# Antibody Fv mutants against Prophage pi2 protein 40

The target was Prophage pi2 protein 40: MEKTIIIDGKQVRLKGTAATVKKYKAQFRRDLFADMFGLGIISPITPQDGSQPTIDLANADLSKVDFEVIYDLVWLYAKTANPEIADPITWLDGFDEFPISEIIPEIMDLIQSTMGAKKK

The starting Fv, with each chain numbered sequentially, was: VH: QVQLVQSGAEVKKPGASVKVSCKASGYTLTSSWTNWVRQAPRQGLEWMGMIWPKHGFRRYAQKFKDRVTMTRDTSTSTVYMELSSLRSEDTAVYYCARRNKEQWPPLGLMYWGQGTLVTVSS VL: DIVMTQTPLSLSVTPGQPASISCRSSESSVYRNGSTRFYWYLHKPGQPPQLLIYLVSNRASGVPDRFSGSGSGTDFTLKISRVEAEDVGVYYCMQSLFFTVTFGGGTKVEIK

All structures and effects on binding described here came from a structure prediction model, not from experiments.

## Heavy-chain F to E at position 57

In the starting Fv, which served as the first template, heavy-chain F57 in CDR-H2 lay against target I55, P105 and M108. With glutamate there, computed binding fell sharply, and the template was kept. The mutant could not be placed reliably on the target, so there were no new contacts to read. The likely problem was the cost of burying a charge against a nonpolar patch.

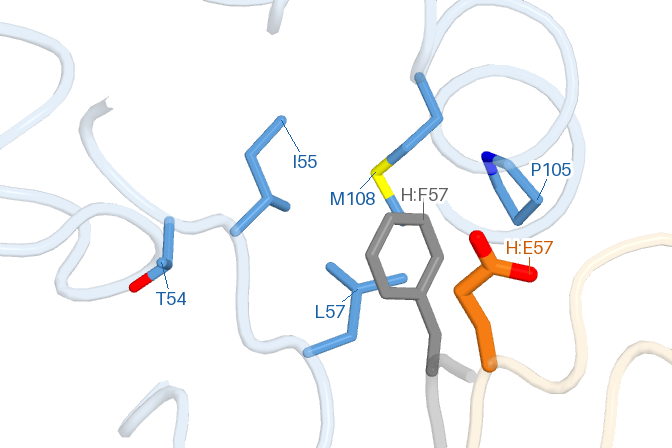
Heavy-chain F to E at position 57, with the old side chain in gray, the new one in orange, and target T54, I55, L57, P105 and M108 in blue. Dashes in these pictures mark polar contacts in a single prediction; the description keeps to bonds found in a majority of the models.

## Heavy-chain H to F at position 55

Heavy-chain H55, in the same loop, rested on target M108 and hydrogen-bonded to target D109. Phenylalanine was computed to be strongly unfavorable and was dropped. The model again gave no trustworthy arrangement of the complex. Phenylalanine has a ring but no polar atoms in its side chain, which suggested that the bond to target D109 mattered.

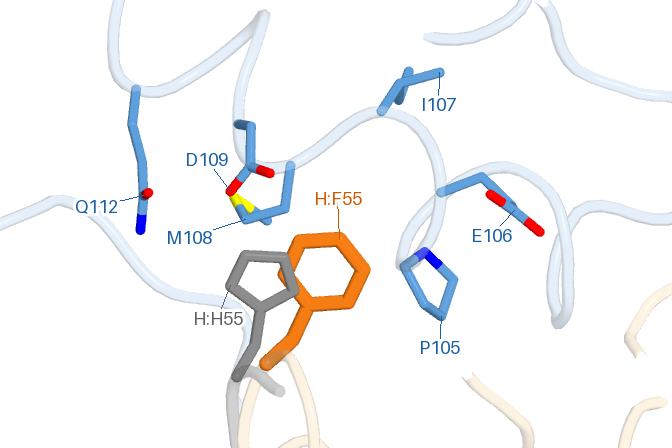
Heavy-chain H to F at position 55, with the mutant laid onto the template's pose near target P105, M108, D109 and Q112.

## Light-chain N to K at position 33

Light-chain N33 in CDR-L1 sat against target D96. Lysine raised computed binding, and this mutant became the template. K33 kept that contact and added a hydrogen bond to the backbone of target D93, while the backbones of light-chain G34 and S35 formed hydrogen bonds to target D96 and E97, respectively. The longer side chain may have let the loop settle better against the target, so the gain need not have come from charge.

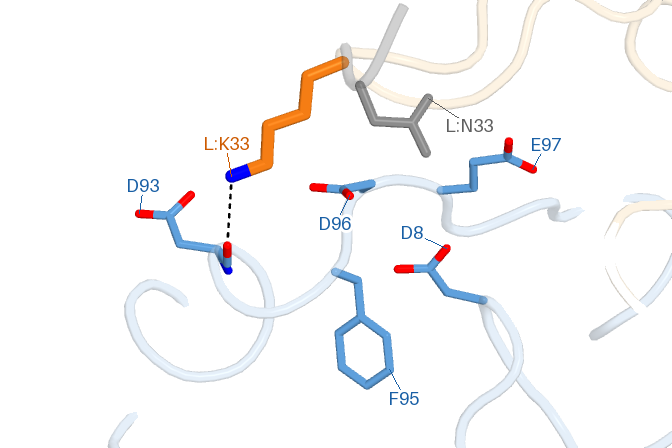
Light-chain N to K at position 33, beside target D93, F95, D96 and E97.

## Light-chain F to E at position 98

Light-chain F98 in CDR-L3 engaged the target only through a backbone hydrogen bond to S101. Computed binding went up with glutamate, and the mutation was carried forward. E98 packed against target P99, I100 and S101, and hydrogen-bonded to the backbones of I100 and S101 and to the S101 side chain. Those two target residues lay at the start of a helix, where free backbone amides often welcome a carboxylate, and this probably explained the gain.

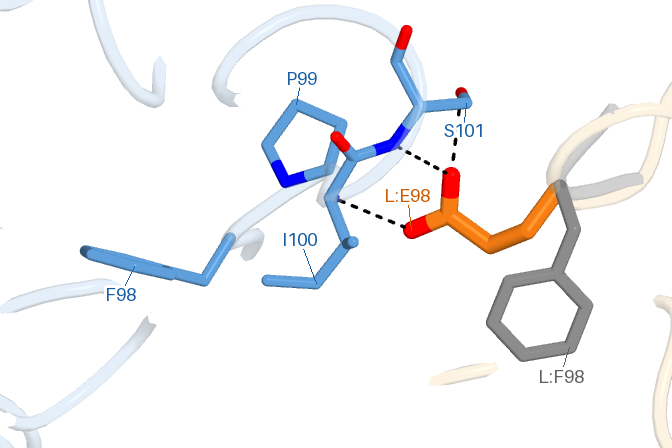
Light-chain F to E at position 98, with the target's own F98, P99, I100 and S101.

## Heavy-chain S to H at position 31

Heavy-chain S31 in CDR-H1 only grazed target E106. Histidine left computed binding about where it was, and the template kept its serine. The larger side chain made the same glancing contact, so it was probably too peripheral to contribute.

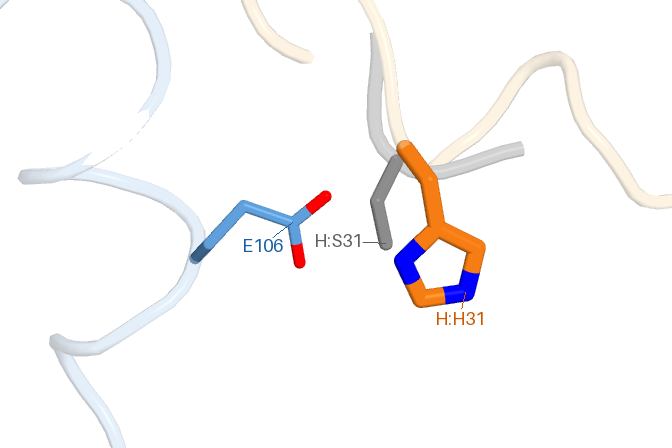
Heavy-chain S to H at position 31, shown with target E106.

## Heavy-chain F to M at position 57

In the template as it now stood, heavy-chain F57 touched target P105 and M108. Methionine was computed to be favorable, and it joined light-chain K33 and E98 in the template. M57 lay against target I104 and P105. Elsewhere, the model gained salt bridges from heavy-chain R58 to target D56 and from light-chain R37 to target E102, and light-chain K33 renewed its contact with target D96. Unlike glutamate, methionine kept the position nonpolar, and its flexibility may have fitted the helix surface better than a rigid ring.

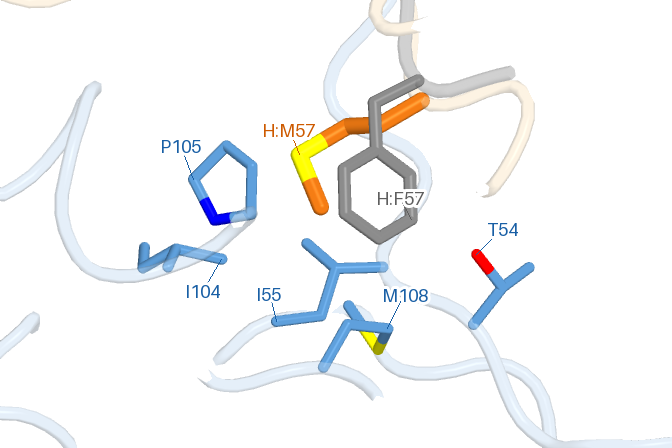
Heavy-chain F to M at position 57, among target T54, I55, I104, P105 and M108.

## Light-chain Y to D at position 31

Light-chain Y31 in CDR-L1 lay across target E97 and P99. When it became aspartate, computed binding went down, so tyrosine stayed. D31 found no steady partner. Heavy-chain W33 gained contact with target L57, but light-chain S35 lost its backbone bond to target E97, and the salt bridges to target D56 and E102 disappeared. The mutation probably removed useful packing while bringing a negative charge toward an acidic surface.

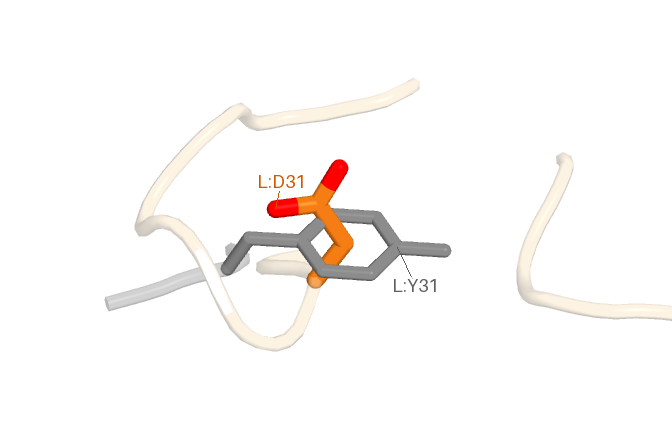
Light-chain Y to D at position 31, with the template laid onto the mutant's pose and no target residue near enough to draw.

## Light-chain F to T at position 99

Light-chain F99 in CDR-L3 nestled among target L57, L62, F67, I100 and S101. Threonine brought a large drop in computed binding and was not retained. T99 reached only target L62, and the Fv shifted on the target. Heavy-chain H55 and W104 picked up contacts, while heavy-chain W33, M57 and R58 lost theirs with target S101, I104 and D56, respectively. Threonine seemed too small and polar to fill a hydrophobic pocket that helped hold the Fv in position.

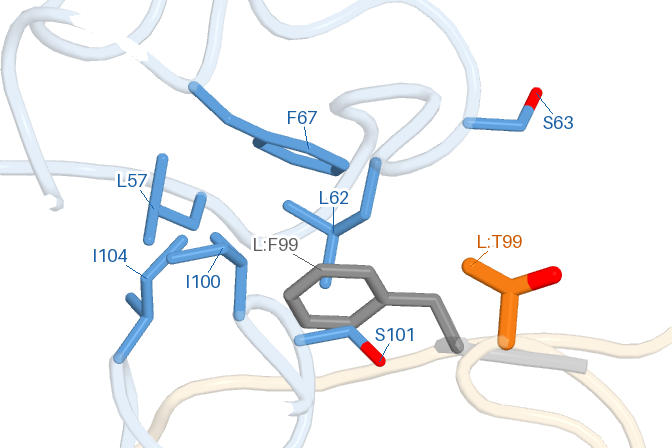
Light-chain F to T at position 99, with target L57, L62, F67, I100 and S101.

## Light-chain E to V at position 98

The template's light-chain E98 touched target P99 and I100 and hydrogen-bonded to target I100 and S101. Valine was computed to be unfavorable, and glutamate remained. V98 packed against target F67 and I100 but made none of those hydrogen bonds. Among other rearrangements, light-chain Y31 lost target E97 and light-chain F99 lost target I100, while heavy-chain M57 and W104 gained packing. The added nonpolar contact apparently could not make up for the carboxylate.

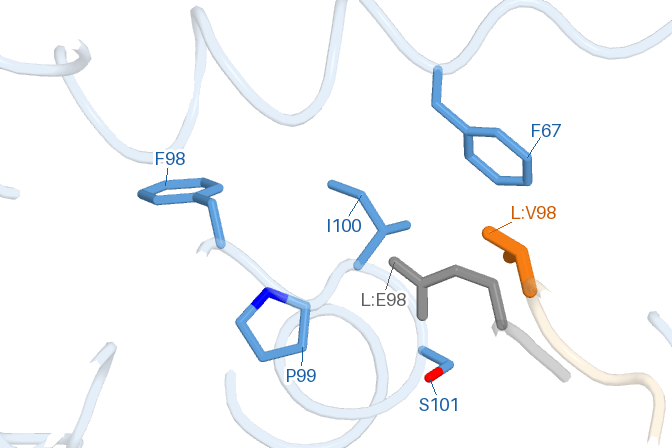
Light-chain E to V at position 98, near target F67, P99, I100 and S101.

## Heavy-chain W to M at position 52

Heavy-chain W52 in CDR-H2 covered target P105 and E106. Computed binding was essentially unchanged with methionine, and the template stood. M52 held on to target P105 alone, but heavy-chain S31 now packed against target P105 and E106, and heavy-chain W104 reached target I6. These contacts may have offset the loss of the large ring.

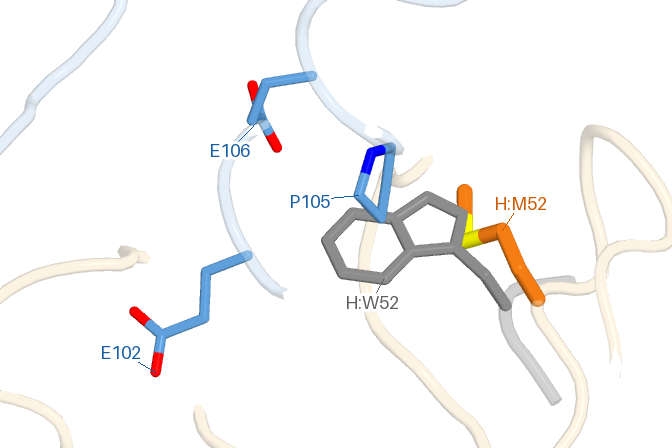
Heavy-chain W to M at position 52, alongside target E102, P105 and E106.

## Heavy-chain W to Y at position 104

Heavy-chain W104 in CDR-H3 leaned on target loop residues D8, G9 and E97. Tyrosine was computed to be roughly neutral and was not adopted. Y104 kept those contacts, added target I6, and hydrogen-bonded to target E97 and the backbone of target D8. The richer contacts did not explain the flat result, although exposed hydrogen bonds often gain little over bonds to water.

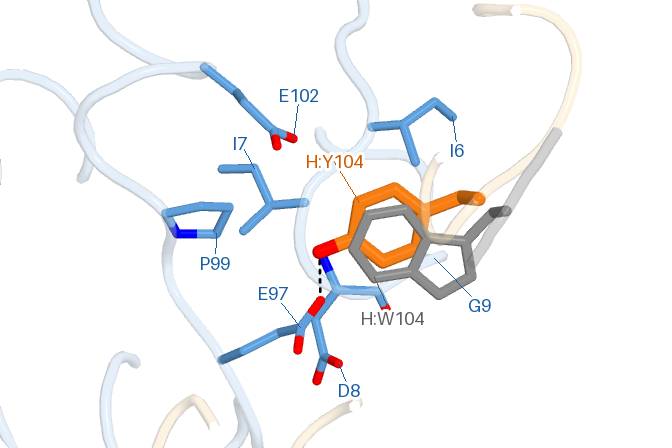
Heavy-chain W to Y at position 104, with target I6, D8, G9 and E97.

## Light-chain R to N at position 32

Light-chain R32 in CDR-L1 made only marginal contact with target D96. Asparagine made no real difference to computed binding, so arginine was kept. N32 was just as loosely engaged. Heavy-chain M57 gained target L57, light-chain F99 lost target F67, and the salt bridge from heavy-chain R58 to target D56 vanished. That bridge thus looked dispensable, and a poor explanation for the drops in other mutants that lost it.

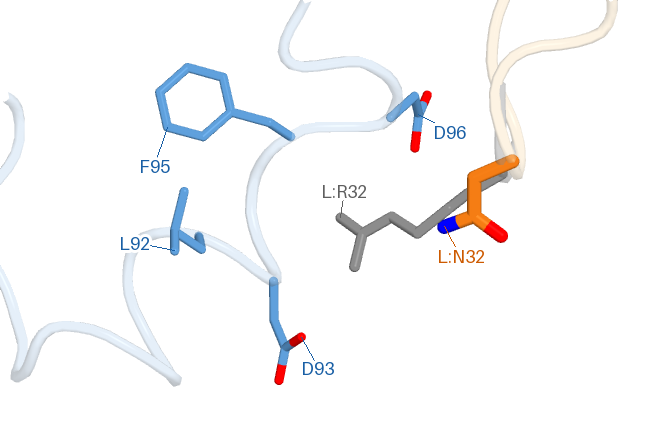
Light-chain R to N at position 32, shown with target L92, D93, F95 and D96.

## Light-chain F to H at position 99

This mutant put histidine in place of light-chain F99, whose ring sat among target L57, L62, F67, I100 and S101. Computed binding went down steeply, and phenylalanine stayed. H99 touched only target S101. Despite some new contacts elsewhere, heavy-chain R58 and R59 lost their hydrogen bonds to the backbones of target A58 and L57. Taken with the threonine mutant, this suggested that the pocket needed hydrophobic bulk, which a smaller, polar ring could not supply.

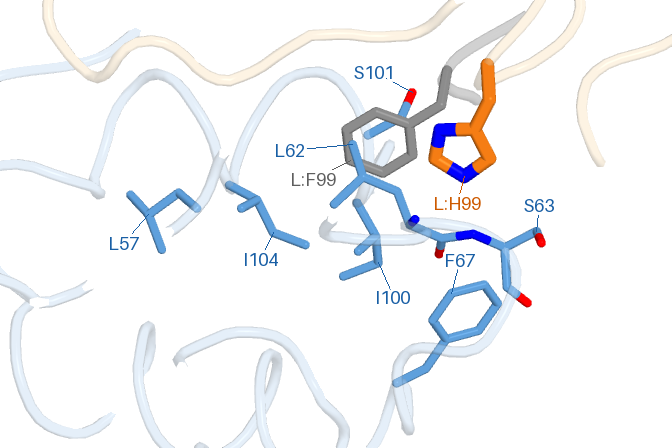
Light-chain F to H at position 99, amid target L57, L62, F67, I100 and S101.

## Light-chain E to T at position 98

Here threonine replaced light-chain E98, which lay against target P99 and I100 and hydrogen-bonded to target I100 and S101. The mutation lowered computed binding and was set aside. T98 kept only the packing against target I100, and the salt bridge to target D56 was again absent. Its hydroxyl probably lacked the reach and charge to engage the start of the helix as glutamate had.

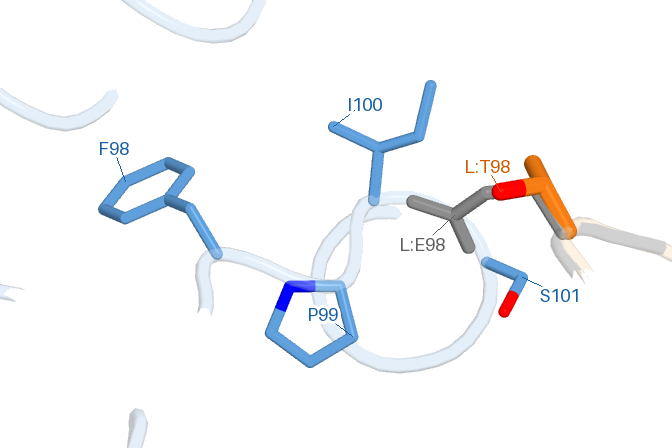
Light-chain E to T at position 98, beside target F98, P99, I100 and S101.

## Light-chain K to E at position 33

Light-chain K33 rested against target D96 in the template, and glutamate reversed its charge. Computed binding held about steady, and lysine was retained. E33 touched the same aspartate. This argued against charge attraction as the source of lysine's advantage over asparagine, and fitted better with a role for side-chain length or loop shape.

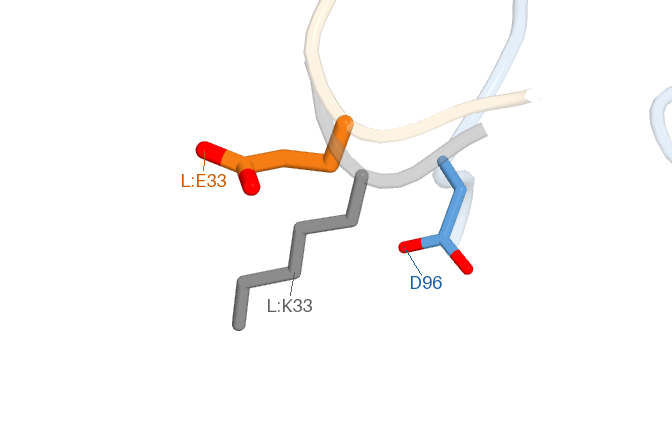
Light-chain K to E at position 33, next to target D96.

## Light-chain R to K at position 32

Lysine kept the charge of light-chain R32, which merely brushed target D96. There was no appreciable change in computed binding, and the template was left alone. K32 made the same faint contact, consistent with a position that contributed little whether it held arginine, asparagine or lysine.

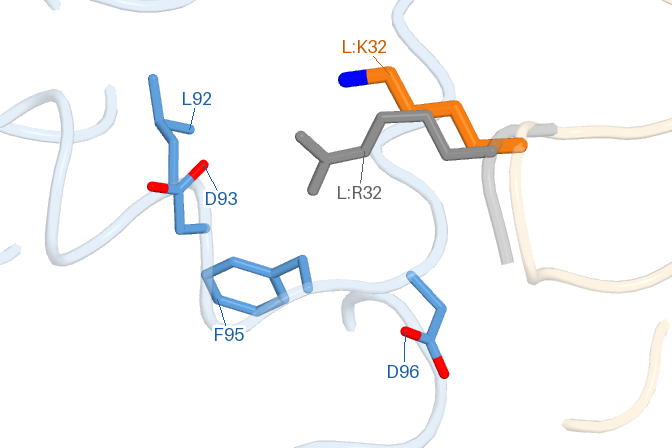
Light-chain R to K at position 32, with target L92, D93, F95 and D96.

## The final Fv and what the predictions favored

The best design carried light-chain N to K at position 33, light-chain F to E at position 98 and heavy-chain F to M at position 57. Its computed binding was far above that of the starting Fv, and its interface was predicted with confidence.

Its sequence was: VH: QVQLVQSGAEVKKPGASVKVSCKASGYTLTSSWTNWVRQAPRQGLEWMGMIWPKHGMRRYAQKFKDRVTMTRDTSTSTVYMELSSLRSEDTAVYYCARRNKEQWPPLGLMYWGQGTLVTVSS VL: DIVMTQTPLSLSVTPGQPASISCRSSESSVYRKGSTRFYWYLHKPGQPPQLLIYLVSNRASGVPDRFSGSGSGTDFTLKISRVEAEDVGVYYCMQSLEFTVTFGGGTKVEIK

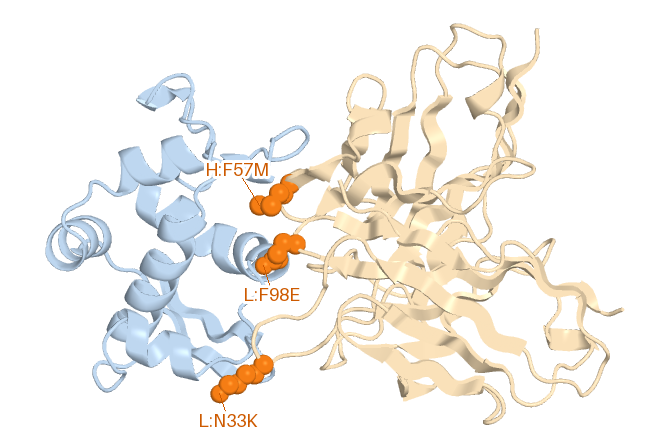
The whole final complex, with the target in pale blue, the Fv in pale orange and the side chains that differ from the start as orange spheres.

The predictions favored an interface built on CDR-L3 and CDR-H2. In CDR-L3, they called for a large hydrophobic ring at light-chain position 99, among target L57, L62, F67 and I100, and a glutamate at light-chain position 98 to hydrogen-bond with target I100 and S101. In CDR-H2, they preferred a nonpolar side chain at heavy-chain position 57 against target I104 and P105, with methionine ahead of phenylalanine, and a histidine at heavy-chain position 55 that could bond to target D109. CDR-L1 added support through tyrosine at light-chain position 31 and a long side chain of either charge at light-chain position 33.

The mutations to avoid, by these predictions, put smaller polar or charged residues at heavy-chain position 57 or light-chain positions 31 and 99, or removed the hydrogen bonds at heavy-chain position 55 or light-chain position 98. Heavy-chain positions 31, 52 and 104 and light-chain position 32 tolerated the replacements tried, but gave no gain in computed binding.